Designing a minibinder for a Haladaptatus winged helix-turn-helix protein

The target is a winged helix-turn-helix domain-containing protein from an unclassified Haladaptatus, and the sequence used here may be just one domain of it.

Target sequence: MTVDTDSENVLDVFGDAYARSILTALSGTPRSAKELCECCDLSPPTVYRRLRTLEAHGLVRARTRVAADGNHFQVFETAFTTAHITLRDGTLSARLVDAAADSTPQPIPSQED

Starting binder, 67 residues: SPRVRREVDLNDVRQQRRAVRALRRLRRRGERPIVITLTIPADPAAARRLAPDEVFARVIRAFKALA

The two are predicted to dock like this:
């Protein structure tokens, strides 16, 4: 039995060392893309590409901040507490647990009830 | 077929290494697990250094190979 997985599969994201470095840097601390480049020692294209993938899978969300000068900028934060990636009878699924009180329905590709 | 239930904490180096060995053994023996769940916390509880990326990637690849 074969489970149809592609490069944007949540499991592939967790297998990506750059994505994991970004998630680690965001643990408990929202950060801008610039801060992530510095924390992870990664180039801006690398960070931006991973942030897009992480957001697409519901693992990270963007928040807008307003600086003292009135300029808007984005910070990113983790959008889950725990990921459960389950293989059941050849079927791969993912479920994200987010304990945040400000929950908004998110496109989680493998969330099932 | 033998039934196998496993949970793996991927922030724990020793659990990762044991998981790789166990998953590879299952594949070699042709065993079809009914349920395996990888539990991946977003926030490492103890700011500990994670396992080398190679070991983490091996767990992920071994898990995909059972699918």
């Amino acid at each position: 039995m074969t489970v149809d997985t592609d490069s944007e599969n949540v499991l592939d994201v967790f297998g990506d060392a750059y994505a994991r470095s970004i998630l680690t840097a965001l643990s408990g601390t929202p950060r801008s893309a610039k801060e992530l480049c510095e924390c992870c020692d990664l180039s801006p294209p690398t960070v931006y590409r991973r942030l897009r993938t992480l957001e697409a899978h519901g693992l990270v969300r963007a928040r807008t901040r307003v600086a003292a000068d009135g300029n808007h900028f984005q910070v990113f934060e983790t959008a889950f507490t725990t990921a459960h990636i389950t293989l059941r009878d050849g079927t791969l699924s993912a479920r994200l647990v987010d304990a945040a009180a400000d929950s908004t329905p998110q496109p989680i590709p493998s969330q099932e009830d | 077929s033998p039934r196998v239930r496993r949970e793996v904490d991927l922030n724990d180096v020793r659990q990762q290494r044991r998981a790789v060995r166990a998953l590879r053994r299952l594949r070699r023996r042709g065993e079809r697990p009914i349920v395996i769940t990888l539990t991946i916390p977003a926030d490492p509880a103890a700011a500990r250094r994670l396992a080398p990326d190679e070991v983490f990637a091996r767990v992920i690849r071994a898990f995909k190979a059972l699918a």

The site on the target includes a strand running from T81 to R88, nearby loops, and helical residues such as E8, L11, D12, F14, R20 and L23. All structures and outcomes here are computed rather than measured, with shifts in binding standing for how a prediction rates each variant's interface. Every change is made to the binder, and each design is compared with the running best, initially the starting binder.

Design 1. What does I34P/F56S do? It puts proline in a loop and swaps an aromatic ring in the second helix for a small polar group. The starting binder has no reliable placement on the target, so its contacts are unknown. Result: Computed binding stays about level, and neither change is kept. P34 grazes target L87 and S56 grazes target R20, probably too lightly to matter.

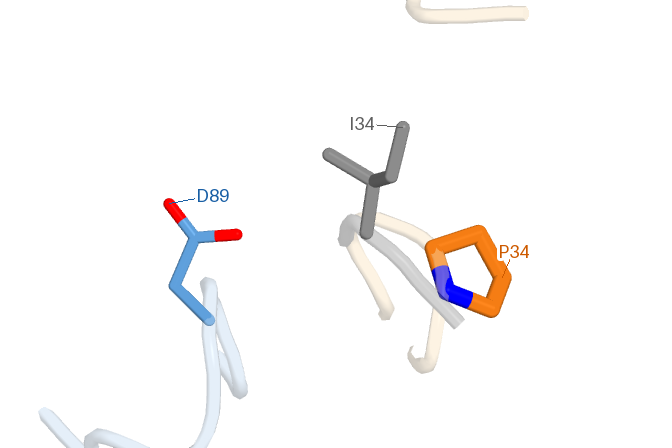
The I34P change is shown with target D89, with the old side chain gray, the new one orange and target residues blue, as in all the close-ups. In every panel, a dashed line is a polar contact in that particular model; the text counts only contacts that most of the models share.

Design 2. What about L50M, which replaces a branched loop leucine, its contacts unknown, with a more flexible methionine? Result: There is little change in computed binding, so leucine stays. The binder's placement remains uncertain, leaving no contacts to interpret.

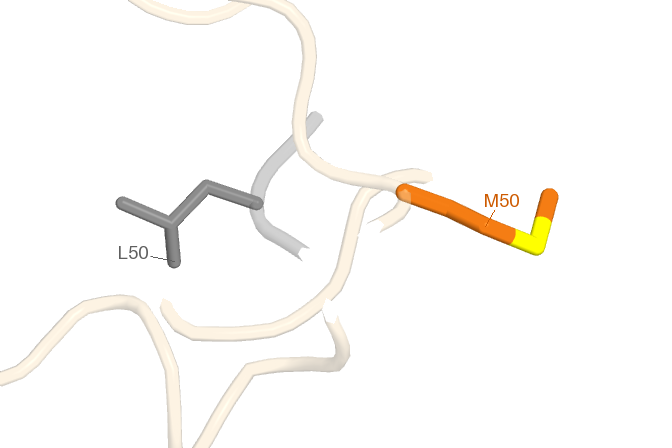
The L50M change is shown with the old binder laid onto the new pose and no target residue near enough to draw.

Design 3. How does I36E/D53E/K64H fare? It adds a charge to the second strand, lengthens an acidic loop residue and puts histidine in the second helix, all at positions without established contacts. Result: Computed binding goes down, and the changes are dropped. With no dependable pose, the loss cannot be traced to any one of them.

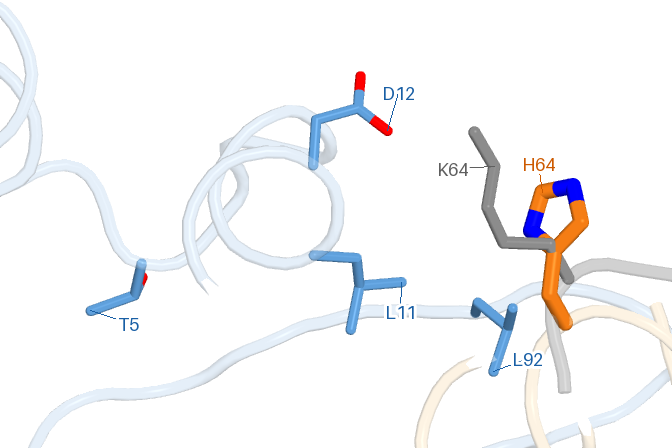
The K64H change is shown with target T5, L11, D12 and L92.

Design 4. What happens with F63L/K64D? These neighbours in the second helix have no known partners in the starting binder; one loses its ring and the other reverses its charge. Result: The pair sends computed binding down and is discarded. The binder still has no settled position, so contacts offer no explanation.

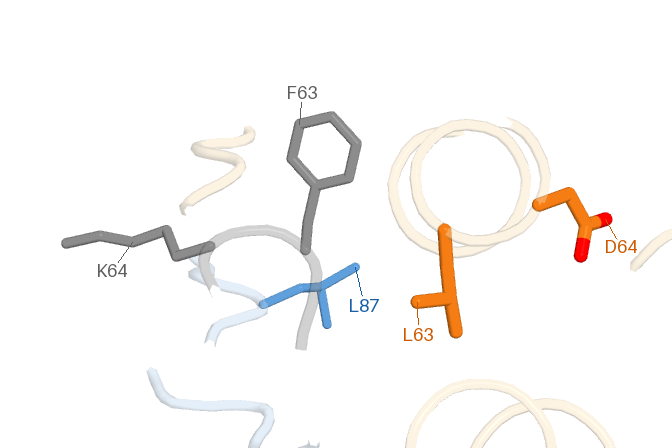
The F63L/K64D changes are shown with target L87, the old binder laid onto the new pose.

Design 5. What does I34M do, exchanging a branched loop residue of unknown contacts for an unbranched hydrophobic one? Result: Computed binding hardly moves, and the running best stands. Where M34 would meet the target remains unclear.

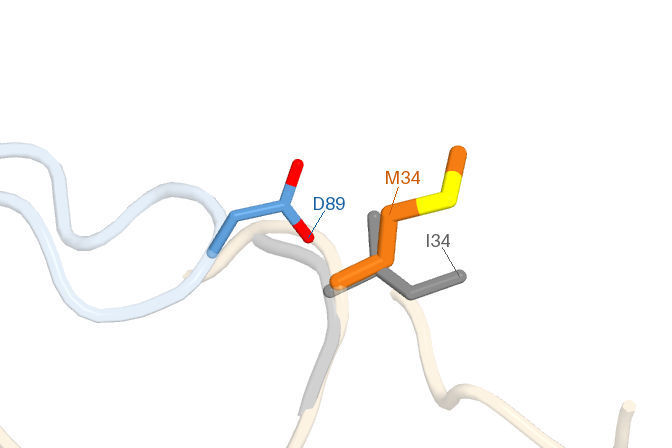
The I34M change is shown with target D89.

Design 6. What comes of A57I, which adds hydrophobic bulk to the second helix where alanine has no established contact? Result: Computed binding is about the same, so the change is left behind. I57 rests against target G15, but that contact appears to add little.

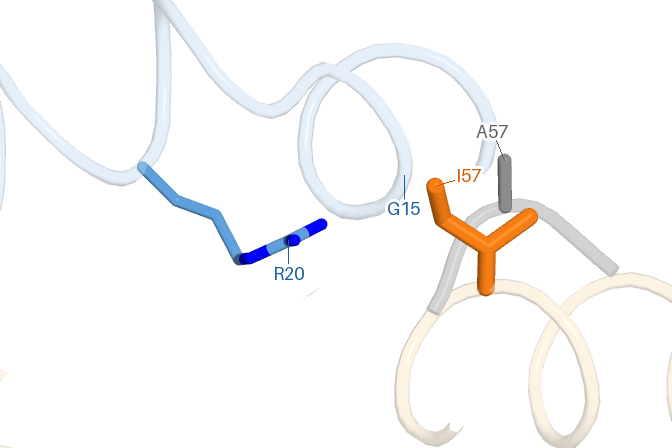
The A57I change is shown with target G15 and R20.

Design 7. How does K64R fare? It keeps the positive charge at this second-helix position, whose partners are undefined, but spreads it over a broader group. Result: No real difference appears in computed binding, and lysine stays. The pose is too uncertain to assign R64 any contacts.

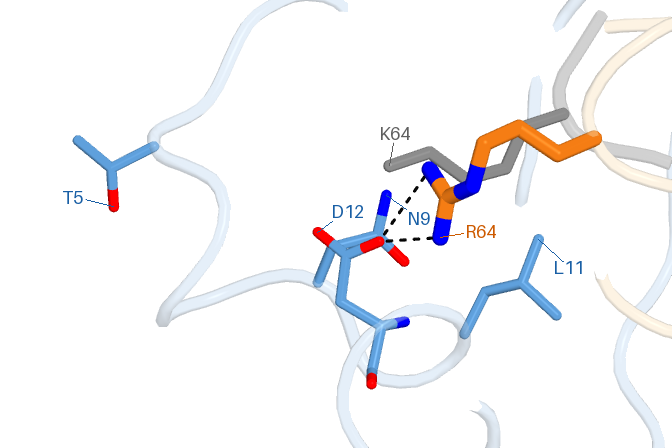
The K64R change is shown with target T5, N9, L11 and D12.

Design 8. What does A42N/D53N/A67I do? It adds an amide at one loop position, neutralizes an acid at another and enlarges the binder's terminal residue, none of which has defined contacts beforehand. Result: Computed binding goes up, and this becomes the running best. N42 hydrogen bonds to target S27, T78 and the backbone of F80, lies against F80 and T81, and pairs its backbone with that of T81. N53 brushes target R20, while I67 leans on target L87. The network around N42 plausibly helps fix the binder in place, though the three changes arrive together and none can take sole credit.

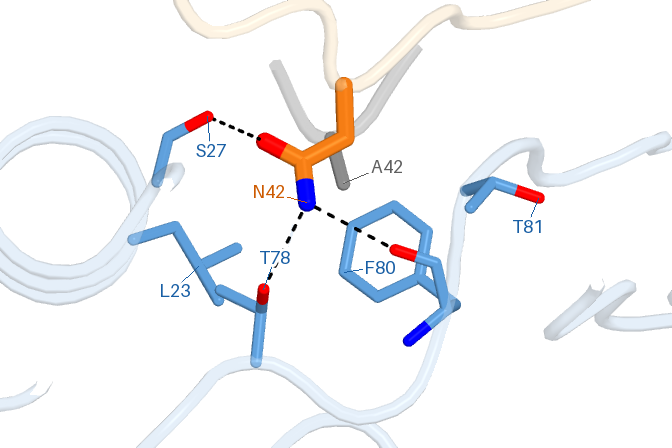
The A42N change is shown with target L23, S27, T78, F80 and T81.

Design 9. What happens with F63R? In the running best, this second-helix phenylalanine sits against target I85 and L87. Result: Computed binding goes down, so F63 is retained. The variant loses its reliable placement, probably because a charged arginine is a poor partner for those hydrophobic side chains.

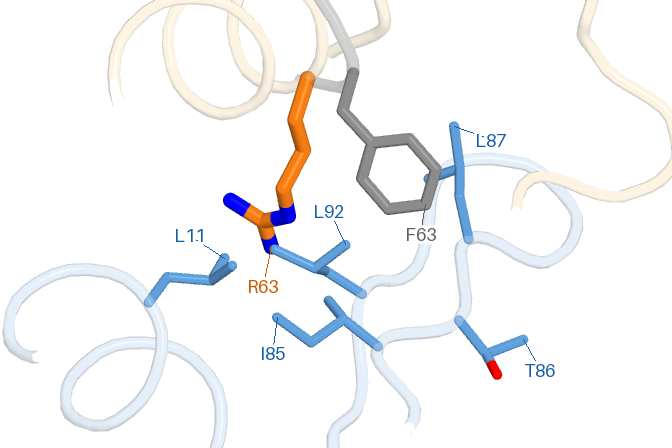
The F63R change is shown with target L11, I85, T86, L87 and L92, the variant laid onto the earlier design's pose.

Design 10. What does K64R do in the present running best, where the helical lysine lies against target L11? Result: This time computed binding goes up, and the change is carried forward. R64 keeps the contact with target L11, reaches E8, and forms salt bridges with E8 and D12. Its broad charged group likely spans the two acids better than lysine does. The same change makes no real difference in design 7, suggesting that it helps only once the binder is seated.

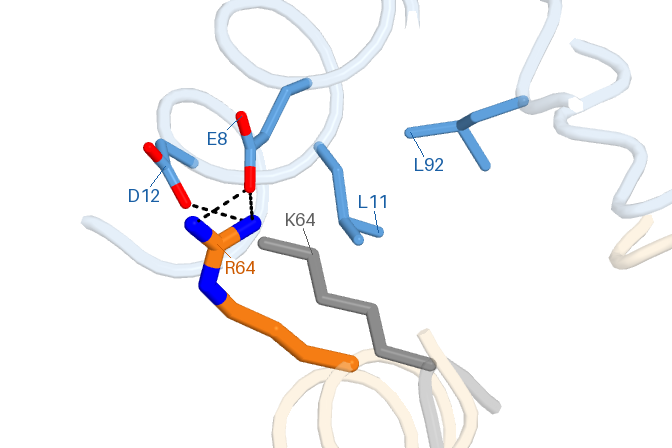
The K64R change is shown with target E8, L11, D12 and L92.

Design 11. How does I40M fare? This isoleucine in the second strand nestles against target F14 and I85 and shares a backbone hydrogen bond with target A83. Result: Computed binding goes down sharply, and I40 stays. The binder can no longer be placed with confidence. Branching close to the backbone favors strands, so flexible methionine may both loosen the strand and fit the hydrophobic patch less well.

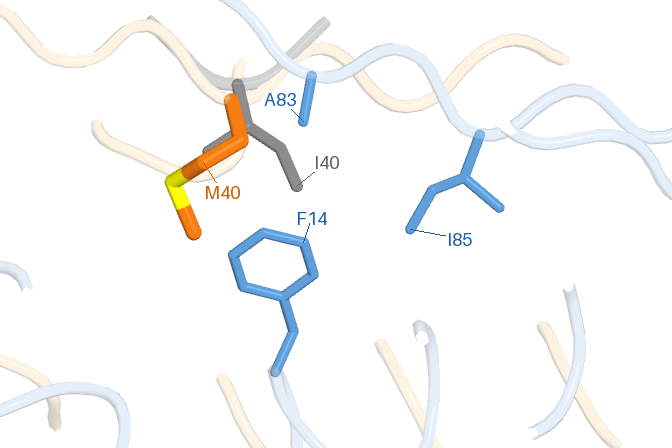
The I40M change is shown with target F14, A83 and I85.

Design 12. What comes of I34A, which trims a loop residue whose backbone hydrogen bonds to the backbone of target D89? Result: Computed binding goes up by a large margin, giving a new running best. A34 makes the same backbone bond, so the contacts do not explain the gain. Less bulk may let the loop settle more easily. Proline and methionine here, in designs 1 and 5, bring no gain, but both are tried in the poorly placed starting binder.

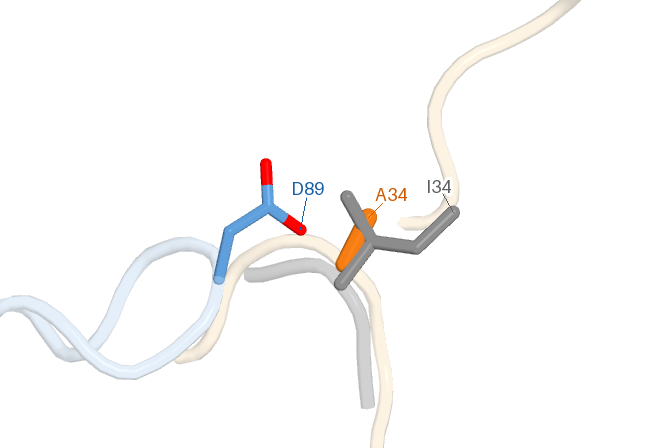
The I34A change is shown with target D89.

Design 13. What does R5K/P44G/R48L do to the binder's loops? R5 sits near the like charge of target R88, P44 grazes target S27 and G28, and R48 has no consistent partner. Result: Together they take computed binding down, and none is kept. K5 has no lasting contact, G44 only brushes target S27, and the backbone of L48 hydrogen bonds to target T24. Binder D43 and L50 lose their packing against target T81 and L23, respectively. Trading rigid proline for glycine may loosen the loop, although the changes cannot be separated.

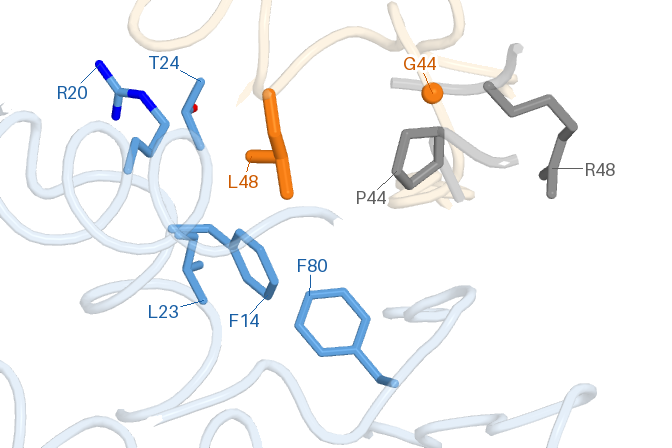
The P44G/R48L changes are shown with target F14, R20, L23, T24 and F80, the old binder laid onto the new pose.

Design 14. What happens with V35G, which removes a second-strand side chain that rests on target R88? Result: Computed binding goes down, and valine is retained. G35 only skims target L87 and R88. Binder P44 gains packing against target G28, but A34 loses its backbone bond to target D89. Glycine probably frays this end of the strand as well as giving up contact surface.

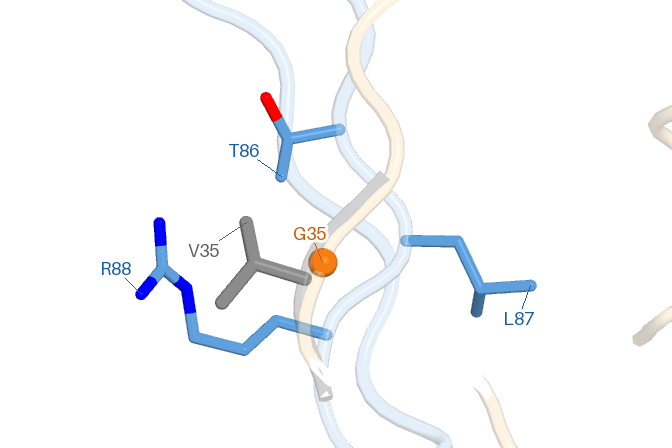
The V35G change is shown with target T86, L87 and R88.

Design 15. How does the loop pair N42D/R48K fare? N42 hydrogen bonds to target S27, T78 and the backbones of F80 and T81, while R48 has no stable contact. Result: Computed binding goes down steeply, and both changes are dropped. D42 keeps most of the network but loses the bond to the backbone of target F80. K48 grazes target T24 and binder A47 settles against it, while binder I40, D43 and L50 lose packing with target I85, T81 and L23, respectively. A likely cause is that aspartate brings a charge and lacks asparagine's side-chain hydrogen bond donor, though R48K may contribute.

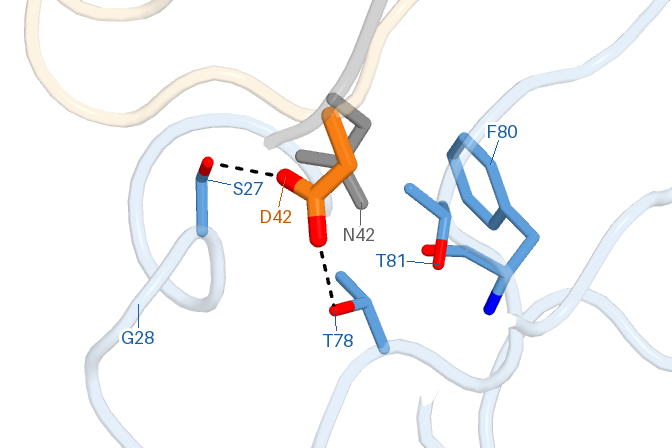
The N42D change is shown with target S27, G28, T78, F80 and T81.

Design 16. What does V20L/I36T do? V20, in the first helix, has no regular contact with the target, and I36, in the second strand, pairs its backbone with target L87. Result: Computed binding goes up, and both changes are kept. L20 still has no regular partner, and T36 preserves the backbone bond. Binder P33 and P44 gain packing against target L87 and G28, respectively, and R49 bonds to the backbone of target S27. In exchange, binder I40, N42 and F63 lose packing with target I85, T81 and L92. Threonine suits strands while being more polar than isoleucine, and the binder may reseat a little, but neither change is tested alone.

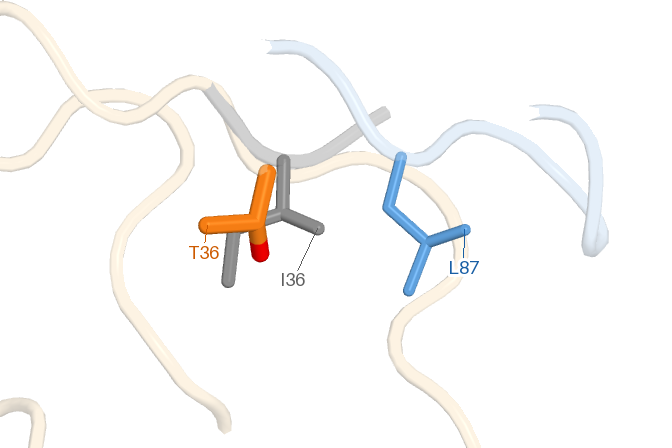
The I36T change is shown with target L87.

The overall best is design 16, which carries V20L/I34A/I36T/A42N/D53N/K64R/A67I. Its computed binding is far above that of the starting binder, and its interface is confidently predicted.

Final binder: SPRVRREVDLNDVRQQRRALRALRRLRRRGERPAVTTLTIPNDPAAARRLAPNEVFARVIRAFRALI

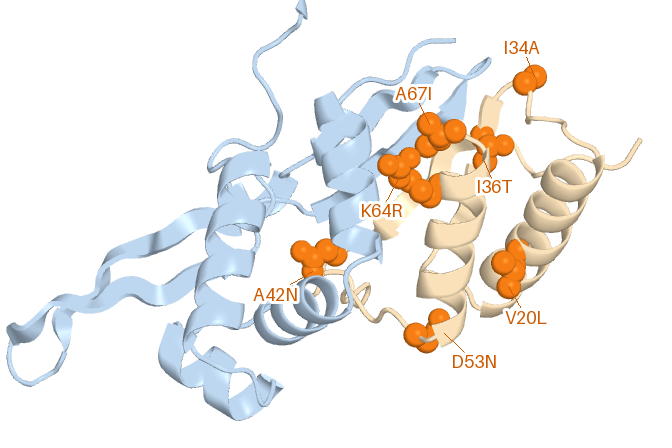
The whole final complex is shown with the target pale blue, the binder pale orange and the side chains that differ from the start as orange spheres.

What does this target want from a binder? The predictions favor a strand laid alongside the target's own, with binder positions 34, 36, 38, 40 and 42 bonding backbone to backbone with target D89, L87, I85, A83 and T81. Along it they favor a small alanine at 34, valine at 35 against target R88, and isoleucine at 40 against target F14. Threonine is accommodated at 36, and binder T37 and T39 hydrogen bond to target T86 and H84. At 42, a neutral asparagine appears well suited to link target S27, T78 and F80.

Beside the strand, the favored design lays hydrophobic F56, I60, F63 and I67 across a target surface that includes L11, F14, I85, L87 and L92, with arginine at 64 meeting target E8 and D12. The predictions argue against glycine at 35, methionine at 40 and arginine at 63. Less certainly, because they come with other changes, they also disfavor aspartate at 42 or 64 and loop changes that cost binder D43 and L50 their packing on the target.